# Substitutions in a nanobody against NMS_2522

The target is the nucleoid-associated protein NMS_2522 from Flavobacteriaceae.

Target sequence: MLGDMMGMMGKLKETQQKVEDTKKRMSTVLIDEKSSDGLINITVTADRQIKTIEIADELLEDKEQLEDYLILNLNKALNRASEIYDKEVAAVASEGMPNIPGMDMFK

Starting nanobody, numbered sequentially along its chain: EVQLVESGGGLVQPGGSLTLSCAASGSLDNAVFLAWYRQAPGKKRELVAGILFGDVIRYMDSVKGRFTISRDNAKNSVYLQMNSLRAEDTAVYYCTALIDDDERDELNLYWGQGTLVTVSS

In silico complex, binder last:
Amino acid sequence: MLGDMMGMMGKLKETQQKVEDTKKRMSTVLIDEKSSDGLINITVTADRQIKTIEIADELLEDKEQLEDYLILNLNKALNRASEIYDKEVAAVASEGMPNIPGMDMFK
Amino acid sequence: EVQLVESGGGLVQPGGSLTLSCAASGSLDNAVFLAWYRQAPGKKRELVAGILFGDVIRYMDSVKGRFTISRDNAKNSVYLQMNSLRAEDTAVYYCTALIDDDERDELNLYWGQGTLVTVSS
């Protein structure tokens, strides 16, 4: 009885550490999002920090076009980052959870 | 010991919306799993939506895009926003929290008493 509880808590603590380590690693995972015409390139981390924005001089000619490119490509990059973050963290988190009904939903 | 109290259930027409609330009597900061389950008459209790380790949110297939789970740490509360309700969503809805008690090296699973949601014309 106590041994089983200690075993489950040991697995939970290991899982918590793995989840924390995975979240920390997401700050080092880089995602590059480039527009199809190559005029803008955005680099973000998987934990949604913007690292670089590279803008072709051509876009500087039209303020409204630049704003549209930024909105589109930043959102696309951040959405990709969120998907990667969610997938990586969910995989680790679900491995160590106790047997709770429906937990398969998180795999 | 934490008590969970659900509210917000009621009778609603198909296509309508309801917001379920779950108030915890204590902190949910150590909750590793927060969820809403439901049980329709004659059916098994099923996981509707859950938050795992505060970050990972999942929904059962039939409610994706219609239901949103959220939490408010300051109010020690969990919510389920239910939109585009259908007759098959009729059930008693239960709030659930799995809380890590470091001081006792225990995982404690708490259930609320449930709130009834009826979707009928």
């Amino acid at each position: 009885m106590l041994g089983d509880m200690m075993g489950m808590m040991g697995k939970l603590k290991e899982t918590q550490q793995k989840v924390e380590d995975t979240k920390k690693r997401m700050s080092t995972v880089l995602i590059d999002e480039k527009s199809s015409d190559g005029l803008i390139n955005i680099t973000v981390t998987a934990d949604r920090q913007i690292k670089t924005i590279e803008i072709a001089d051509e876009l500087l000619e039209d303020k409204e076009q630049l704003e549209d490119y930024l909105i589109l490509n930043l959102n696309k990059a951040l959405n990709r980052a969120s998907e990667i973050y969610d997938k990586e963290v969910a995989a680790v988190a679900s491995e160590g959870m106790p047997n709770i009904p429906g937990m398969d939903m998180f795999k | 010991e934490v008590q969970l109290v659900e509210s917000g259930g009621g009778l609603v027409q198909p296509g309508g919306s309801l917001t379920l609330s779950c108030a915890a009597s204590g902190s949910l900061d150590n909750a590793v799993f927060l969820a809403w389950y439901r049980q329709a008459p004659g059916k098994k209790r099923e996981l509707v939506a859950g938050i795992l380790f505060g970050d990972v949110i999942r929904y059962m297939d039939s409610v994706k895009g219609r239901f949103t789970i959220s939490r408010d740490n300051a109010k020690n509360s969990v919510y389920l926003q239910m939109n585009s309700l259908r007759a098959e969503d009729t059930a008693v809805y239960y709030c659930t929290a799995l809380i890590d008690d470091d001081e006792r090296d225990e995982l404690n699973l708490y259930w609320g008493q449930g709130t009834l949601v009826t979707v009928s014309s």

All structures and outcomes here come from computer prediction, not from laboratory measurement.

## L52Y and F53G

What happens when the nanobody's CDR2 takes L52Y and F53G? Predicted binding is greatly reduced.

In the start, binder L52 rests on target A93, M97 and F106, while binder F53 covers target L12, T15, Q16, V19, A93 and M97. The mutant has no reliable pose, but glycine probably leaves this largely nonpolar patch bare, and tyrosine may crowd its site.

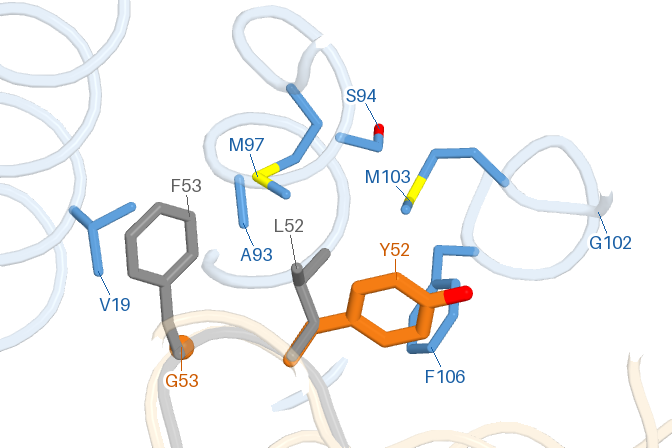
L52Y and F53G overlaid on the earlier pose near target V19, A93, M97 and F106, with old side chains gray, new ones orange and target residues blue. In every panel, a dashed line is a polar contact in that particular model; the text follows the consensus of the predictions, so the two can differ.

## D55F and R58L

Can D55F and R58L replace two CDR2 charges with hydrophobic groups? The calculation disfavors the pair.

Binder D55 has a salt bridge to target K23 and a hydrogen bond to target Y85. Binder R58 pairs with target D86 and lies against M105 and F106. Neither replacement can make those polar bonds, a plausible cost, although the mutant's placement is uncertain.

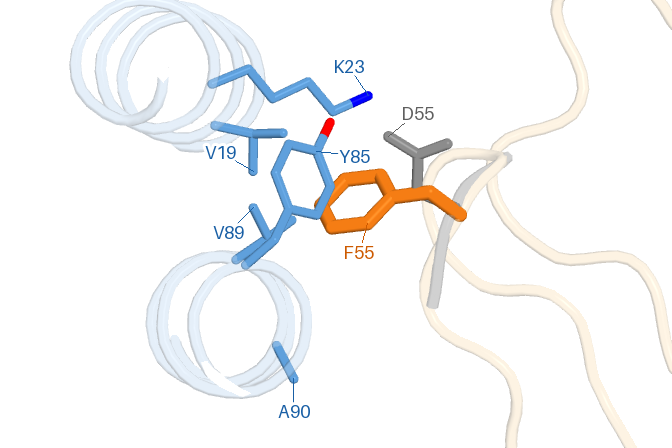
D55F laid onto the earlier pose beside target K23, Y85 and V89.

## L52H and I57Y

How does the start respond to L52H with I57Y? Predicted binding is about unchanged, and the start is kept.

Binder H52 holds target A93 and M97 but loses F106, while position 57 only grazes the target with either side chain. The pose shifts: binder F33 trades target F106 for M97 and M105, and framework Y37 moves its hydrogen bond from the backbone of target P101 to that of D104. Gains may offset losses.

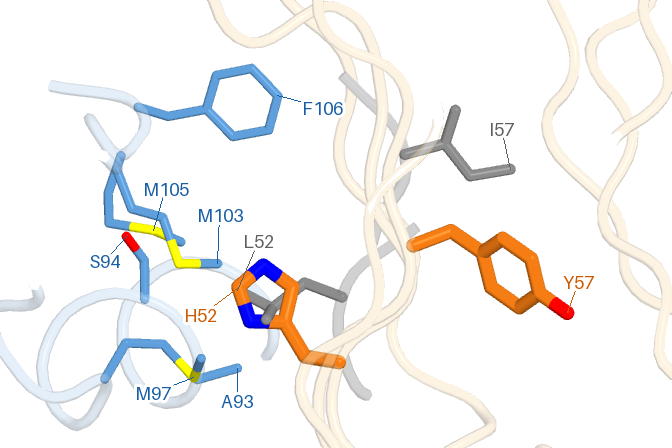
L52H and I57Y with target A93, M97, M105 and F106.

## F53M and R58N

What follows from F53M together with R58N? The mutant underperforms the start in silico.

Methionine keeps binder position 53 hydrophobic, whereas the short, neutral asparagine cannot reproduce arginine's salt bridge to target D86. That loss is a reasonable suspect, but no dependable pose emerges and neither substitution is tested alone.

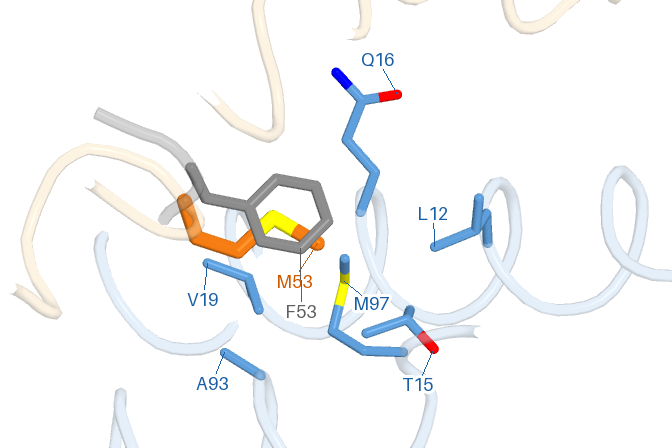
F53M among target L12, T15, Q16, V19 and A93.

## I51G and L52K

How do the neighboring substitutions I51G and L52K fare? They are predicted to be harmful.

Binder I51 hardly reaches target F106, so glycine may matter more by loosening CDR2. Lysine brings a charge to where leucine meets target A93, M97 and F106. Both ideas are inferences, since the mutant cannot be placed with confidence.

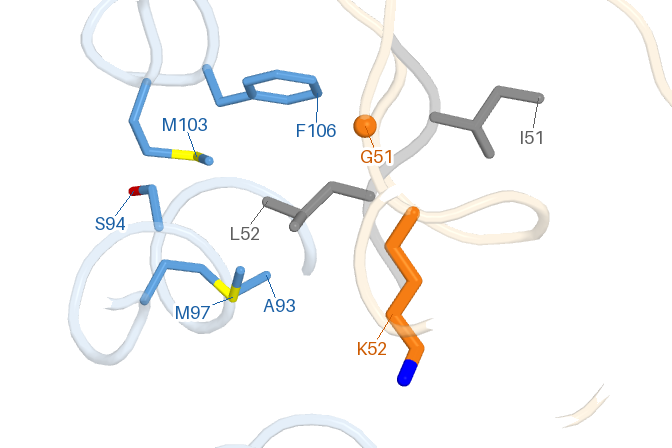
L52K and I51G superimposed on the earlier pose near target A93, M97 and F106.

## L52R and D105E

What if L52R is paired with D105E in CDR3? The result is a poorer predicted binder than the start.

D105E keeps the charge of a binder residue that only brushes target M9 and K13. L52R is more drastic, and like lysine it may suit leucine's nonpolar surroundings badly. There is no trustworthy pose to confirm this.

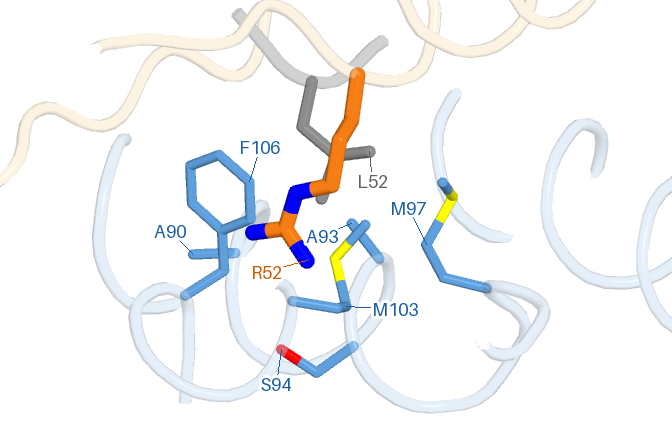
L52R beside target A93, S94, M97 and F106.

## F33W and L52F

What do the larger rings of F33W and L52F do? They reduce predicted binding.

Binder F33, in CDR1, sits against target I100, M103 and F106, and shares that last partner with binder L52. Enlarging both side chains may overfill the space despite their suitable chemistry, though the new arrangement is unresolved.

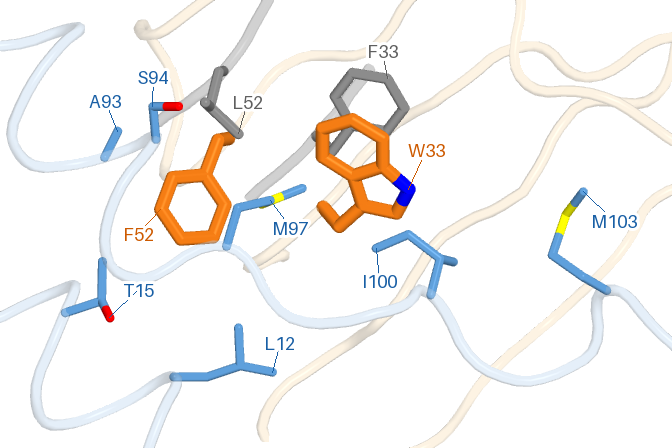
L52F and F33W with target A93, M97, I100 and M103.

## L52M and V56N

Where does a mutant carrying L52M and V56N stand? It is disfavored relative to the start.

Binder V56 lies on target V89, A90 and F106, whose side chains offer asparagine no hydrogen bonds. Flexible methionine may also fit binder position 52 less snugly than leucine. Without a credible pose, either could be responsible.

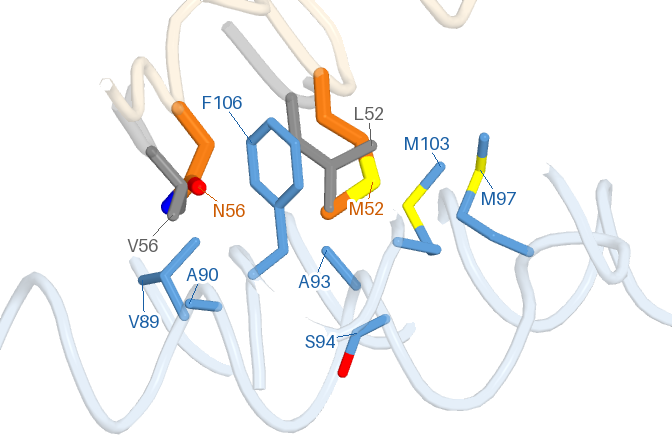
L52M and V56N near target V89, A90, M97 and F106.

## F53Y and I57L

Do the conservative substitutions F53Y and I57L matter? Together they are predicted to be harmful, so the start remains the best design so far.

Binder I57 makes little contact, which points tentatively to position 53. Tyrosine's hydroxyl may be awkward to bury near target L12, V19 and M97, but the pose is too uncertain to show it.

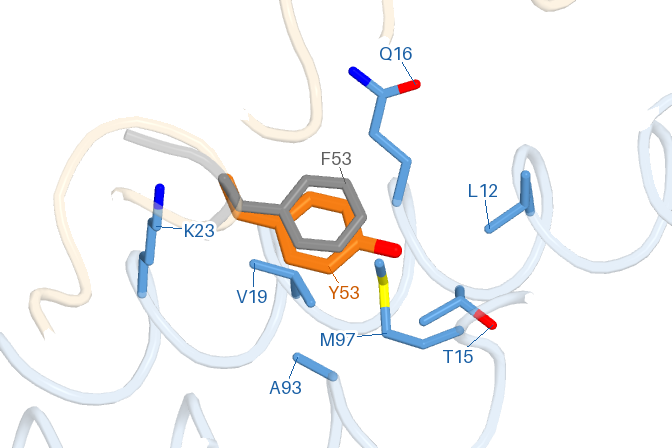
F53Y among target L12, Q16, V19 and M97.

## F53I and L107V

What comes of shortening two hydrophobic side chains with F53I and L107V? The mutant outperforms the start in silico and becomes the best design so far.

Binder I53 keeps only target Q16 and A93. In CDR3, V107 retains target L12 and exchanges P98 for the helical M8 and M9. Target K23 gives up its salt bridge to binder D55 and hydrogen bonds with the backbone of binder G54. The methionine contacts and this new bond may outweigh the losses, but neither substitution can be credited alone.

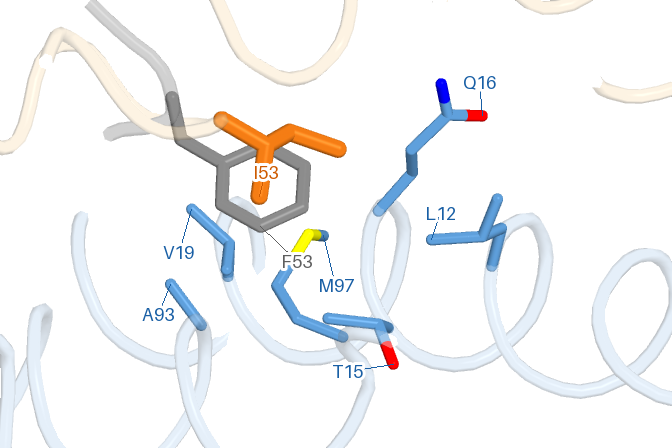
F53I with target L12, Q16, V19 and A93.

## G50Y and L98M

How does this new design take G50Y and L98M? Predicted binding is reduced, and both are dropped.

Binder Y50 reaches target M103 and F106, where glycine made almost no contact, and binder M98 adds target I100 to P98. However, the pose shifts, and binder F33 and L52 both lose target F106. The tyrosine seems to displace existing packing.

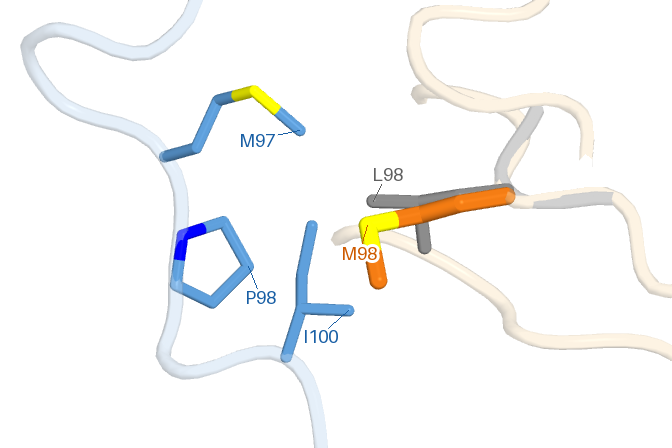
L98M near target M97, P98 and I100, with the old binder laid onto the new pose.

## G50F and E106I

What about G50F, combined with E106I? This mutant underperforms the best design so far in silico.

Binder I106 picks up target M6, and binder F50 meets target M103 and F106. Again binder F33 and L52 lose target F106, and framework L47 loses target M105. The same losses with two different rings suggest that glycine at 50 leaves room for the target's tail.

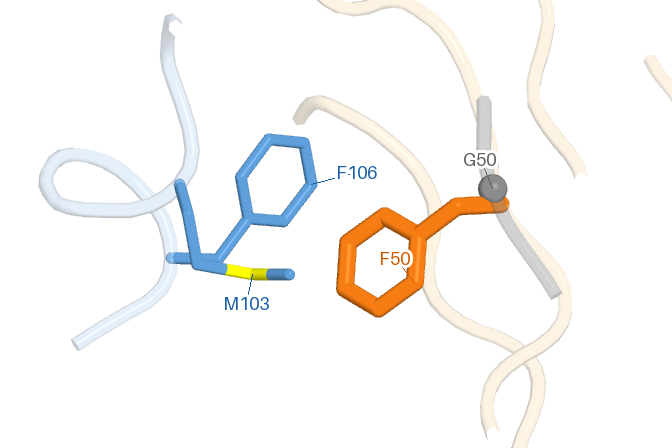
G50F beside target M103 and F106.

## V56A and E106D

What is the effect of trimming with V56A and E106D? The calculation disfavors it.

Binder A56 still touches target V89 and A90 but falls short of F106, and binder R58 loses target M105. Binder position 106, previously marginal, gains target M5. Thinner packing against the target's tail is the likelier explanation.

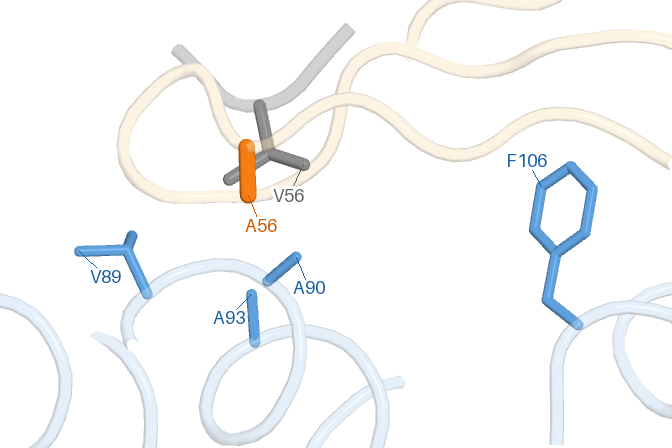
V56A with target V89, A90 and F106.

## G54D and D100G

What happens when G54D adds an aspartate to CDR2 and D100G removes one from CDR3? Predicted binding is improved, and both substitutions carry forward.

Binder D54 keeps the backbone hydrogen bond to target K23, adds a salt bridge to it, and leans on Q16 and V19. Binder I53 also gains target L12 and T15. These gains apparently outweigh the nearby negative charge of target E20 and the lost salt bridge from binder D100 to target K13.

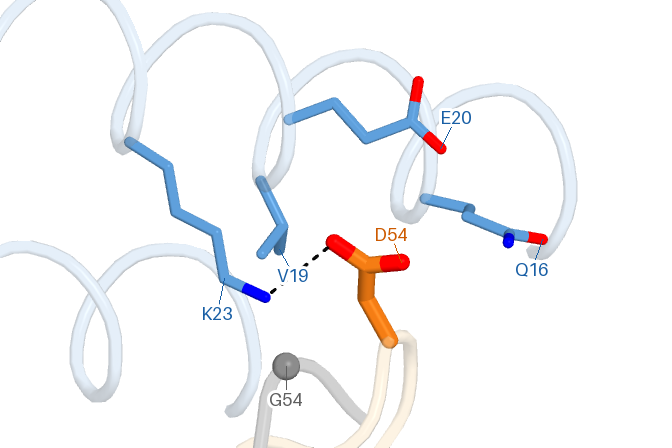
G54D near target Q16, V19, E20 and K23.

## D54G and D105P

How does D54G, a return to glycine, fare alongside D105P? It gives a poorer predicted binder than the best design so far and is set aside.

Binder G54 retains only the backbone bond to target K23. Binder P105 gives up aspartate's contact with target G7 and its hydrogen bond to the backbone of M9. The result fits a useful role for binder D54, though proline may share the blame.

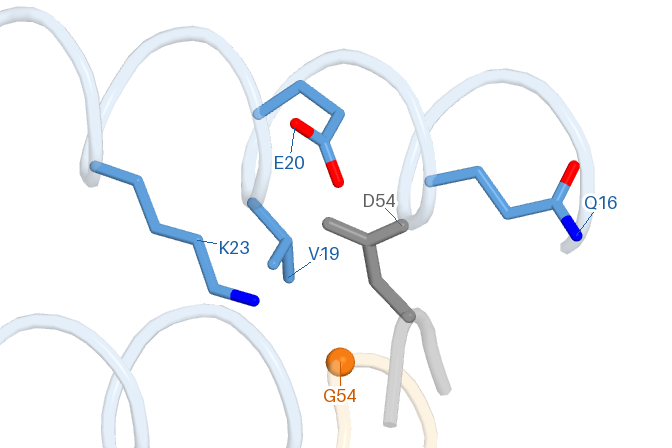
D54G beside target Q16, V19, E20 and K23.

## I53M and G100M

What do two methionines, I53M and G100M, bring? They are predicted to be helpful, and both are kept.

Where glycine scarcely reached target M9, binder M100 stretches across target M9, L12, K13 and Q16. Binder M53 gains target V19 but loses L12 and M97, and binder D54 no longer leans on target Q16 and V19. Fuller coverage of the helix from position 100 is a plausible source of the gain, though its effect is not isolated.

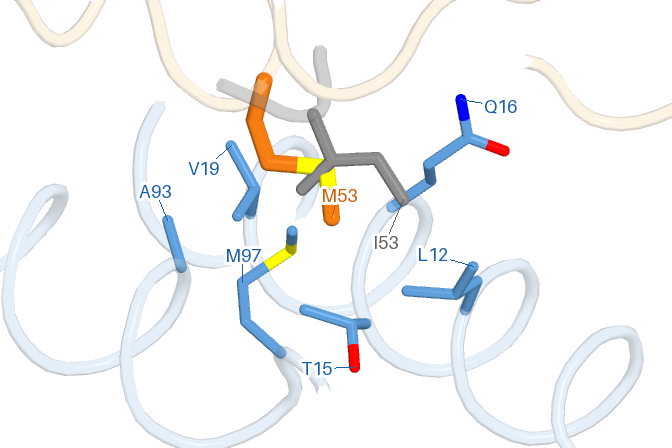
I53M among target T15, Q16, V19 and A93.

## F53M, G54D, D100M and L107V together

The last mutant is the best overall. It is a far better predicted binder than the start, with a moderately confident modelled interface.

Final sequence: EVQLVESGGGLVQPGGSLTLSCAASGSLDNAVFLAWYRQAPGKKRELVAGILMDDVIRYMDSVKGRFTISRDNAKNSVYLQMNSLRAEDTAVYYCTALIMDDERDEVNLYWGQGTLVTVSS

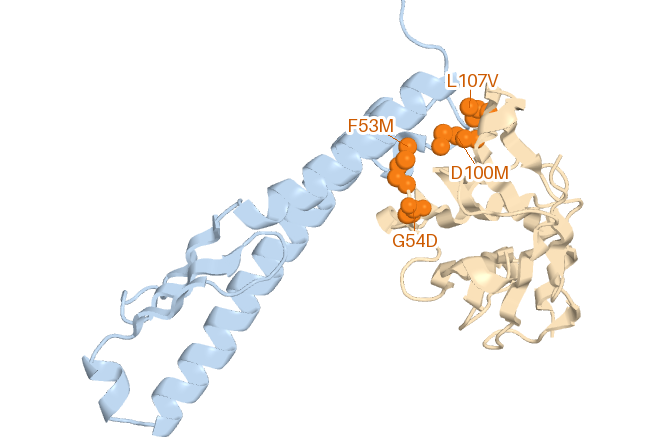
The final complex, with the target pale blue, the binder pale orange and side chains that differ from the start as orange spheres.

The predictions favor nonaromatic hydrophobic side chains along the target helix running from M8 to K23, supplied here by binder M53, M100 and V107. Context matters, since M53 is disfavored when paired with R58N. Binder F33, L47, L52 and V56 provide a second nonpolar surface for the target's V89 to F106 stretch, and binder Y37 hydrogen bonds to the backbone of target P101.

Around this packing, the favored designs match charges: an aspartate at binder 54 or 55 for target K23, binder R58 for target D86, and binder D102 for target K13.

Because every mutant carries two substitutions, the cautions are inferences. On the binder, the predictions argue against aromatic rings at 50, positive charges or large rings at 52 (histidine is tolerated alongside I57Y), glycine or tyrosine at 53, a smaller or polar residue at 56, and losing the arginine at 58.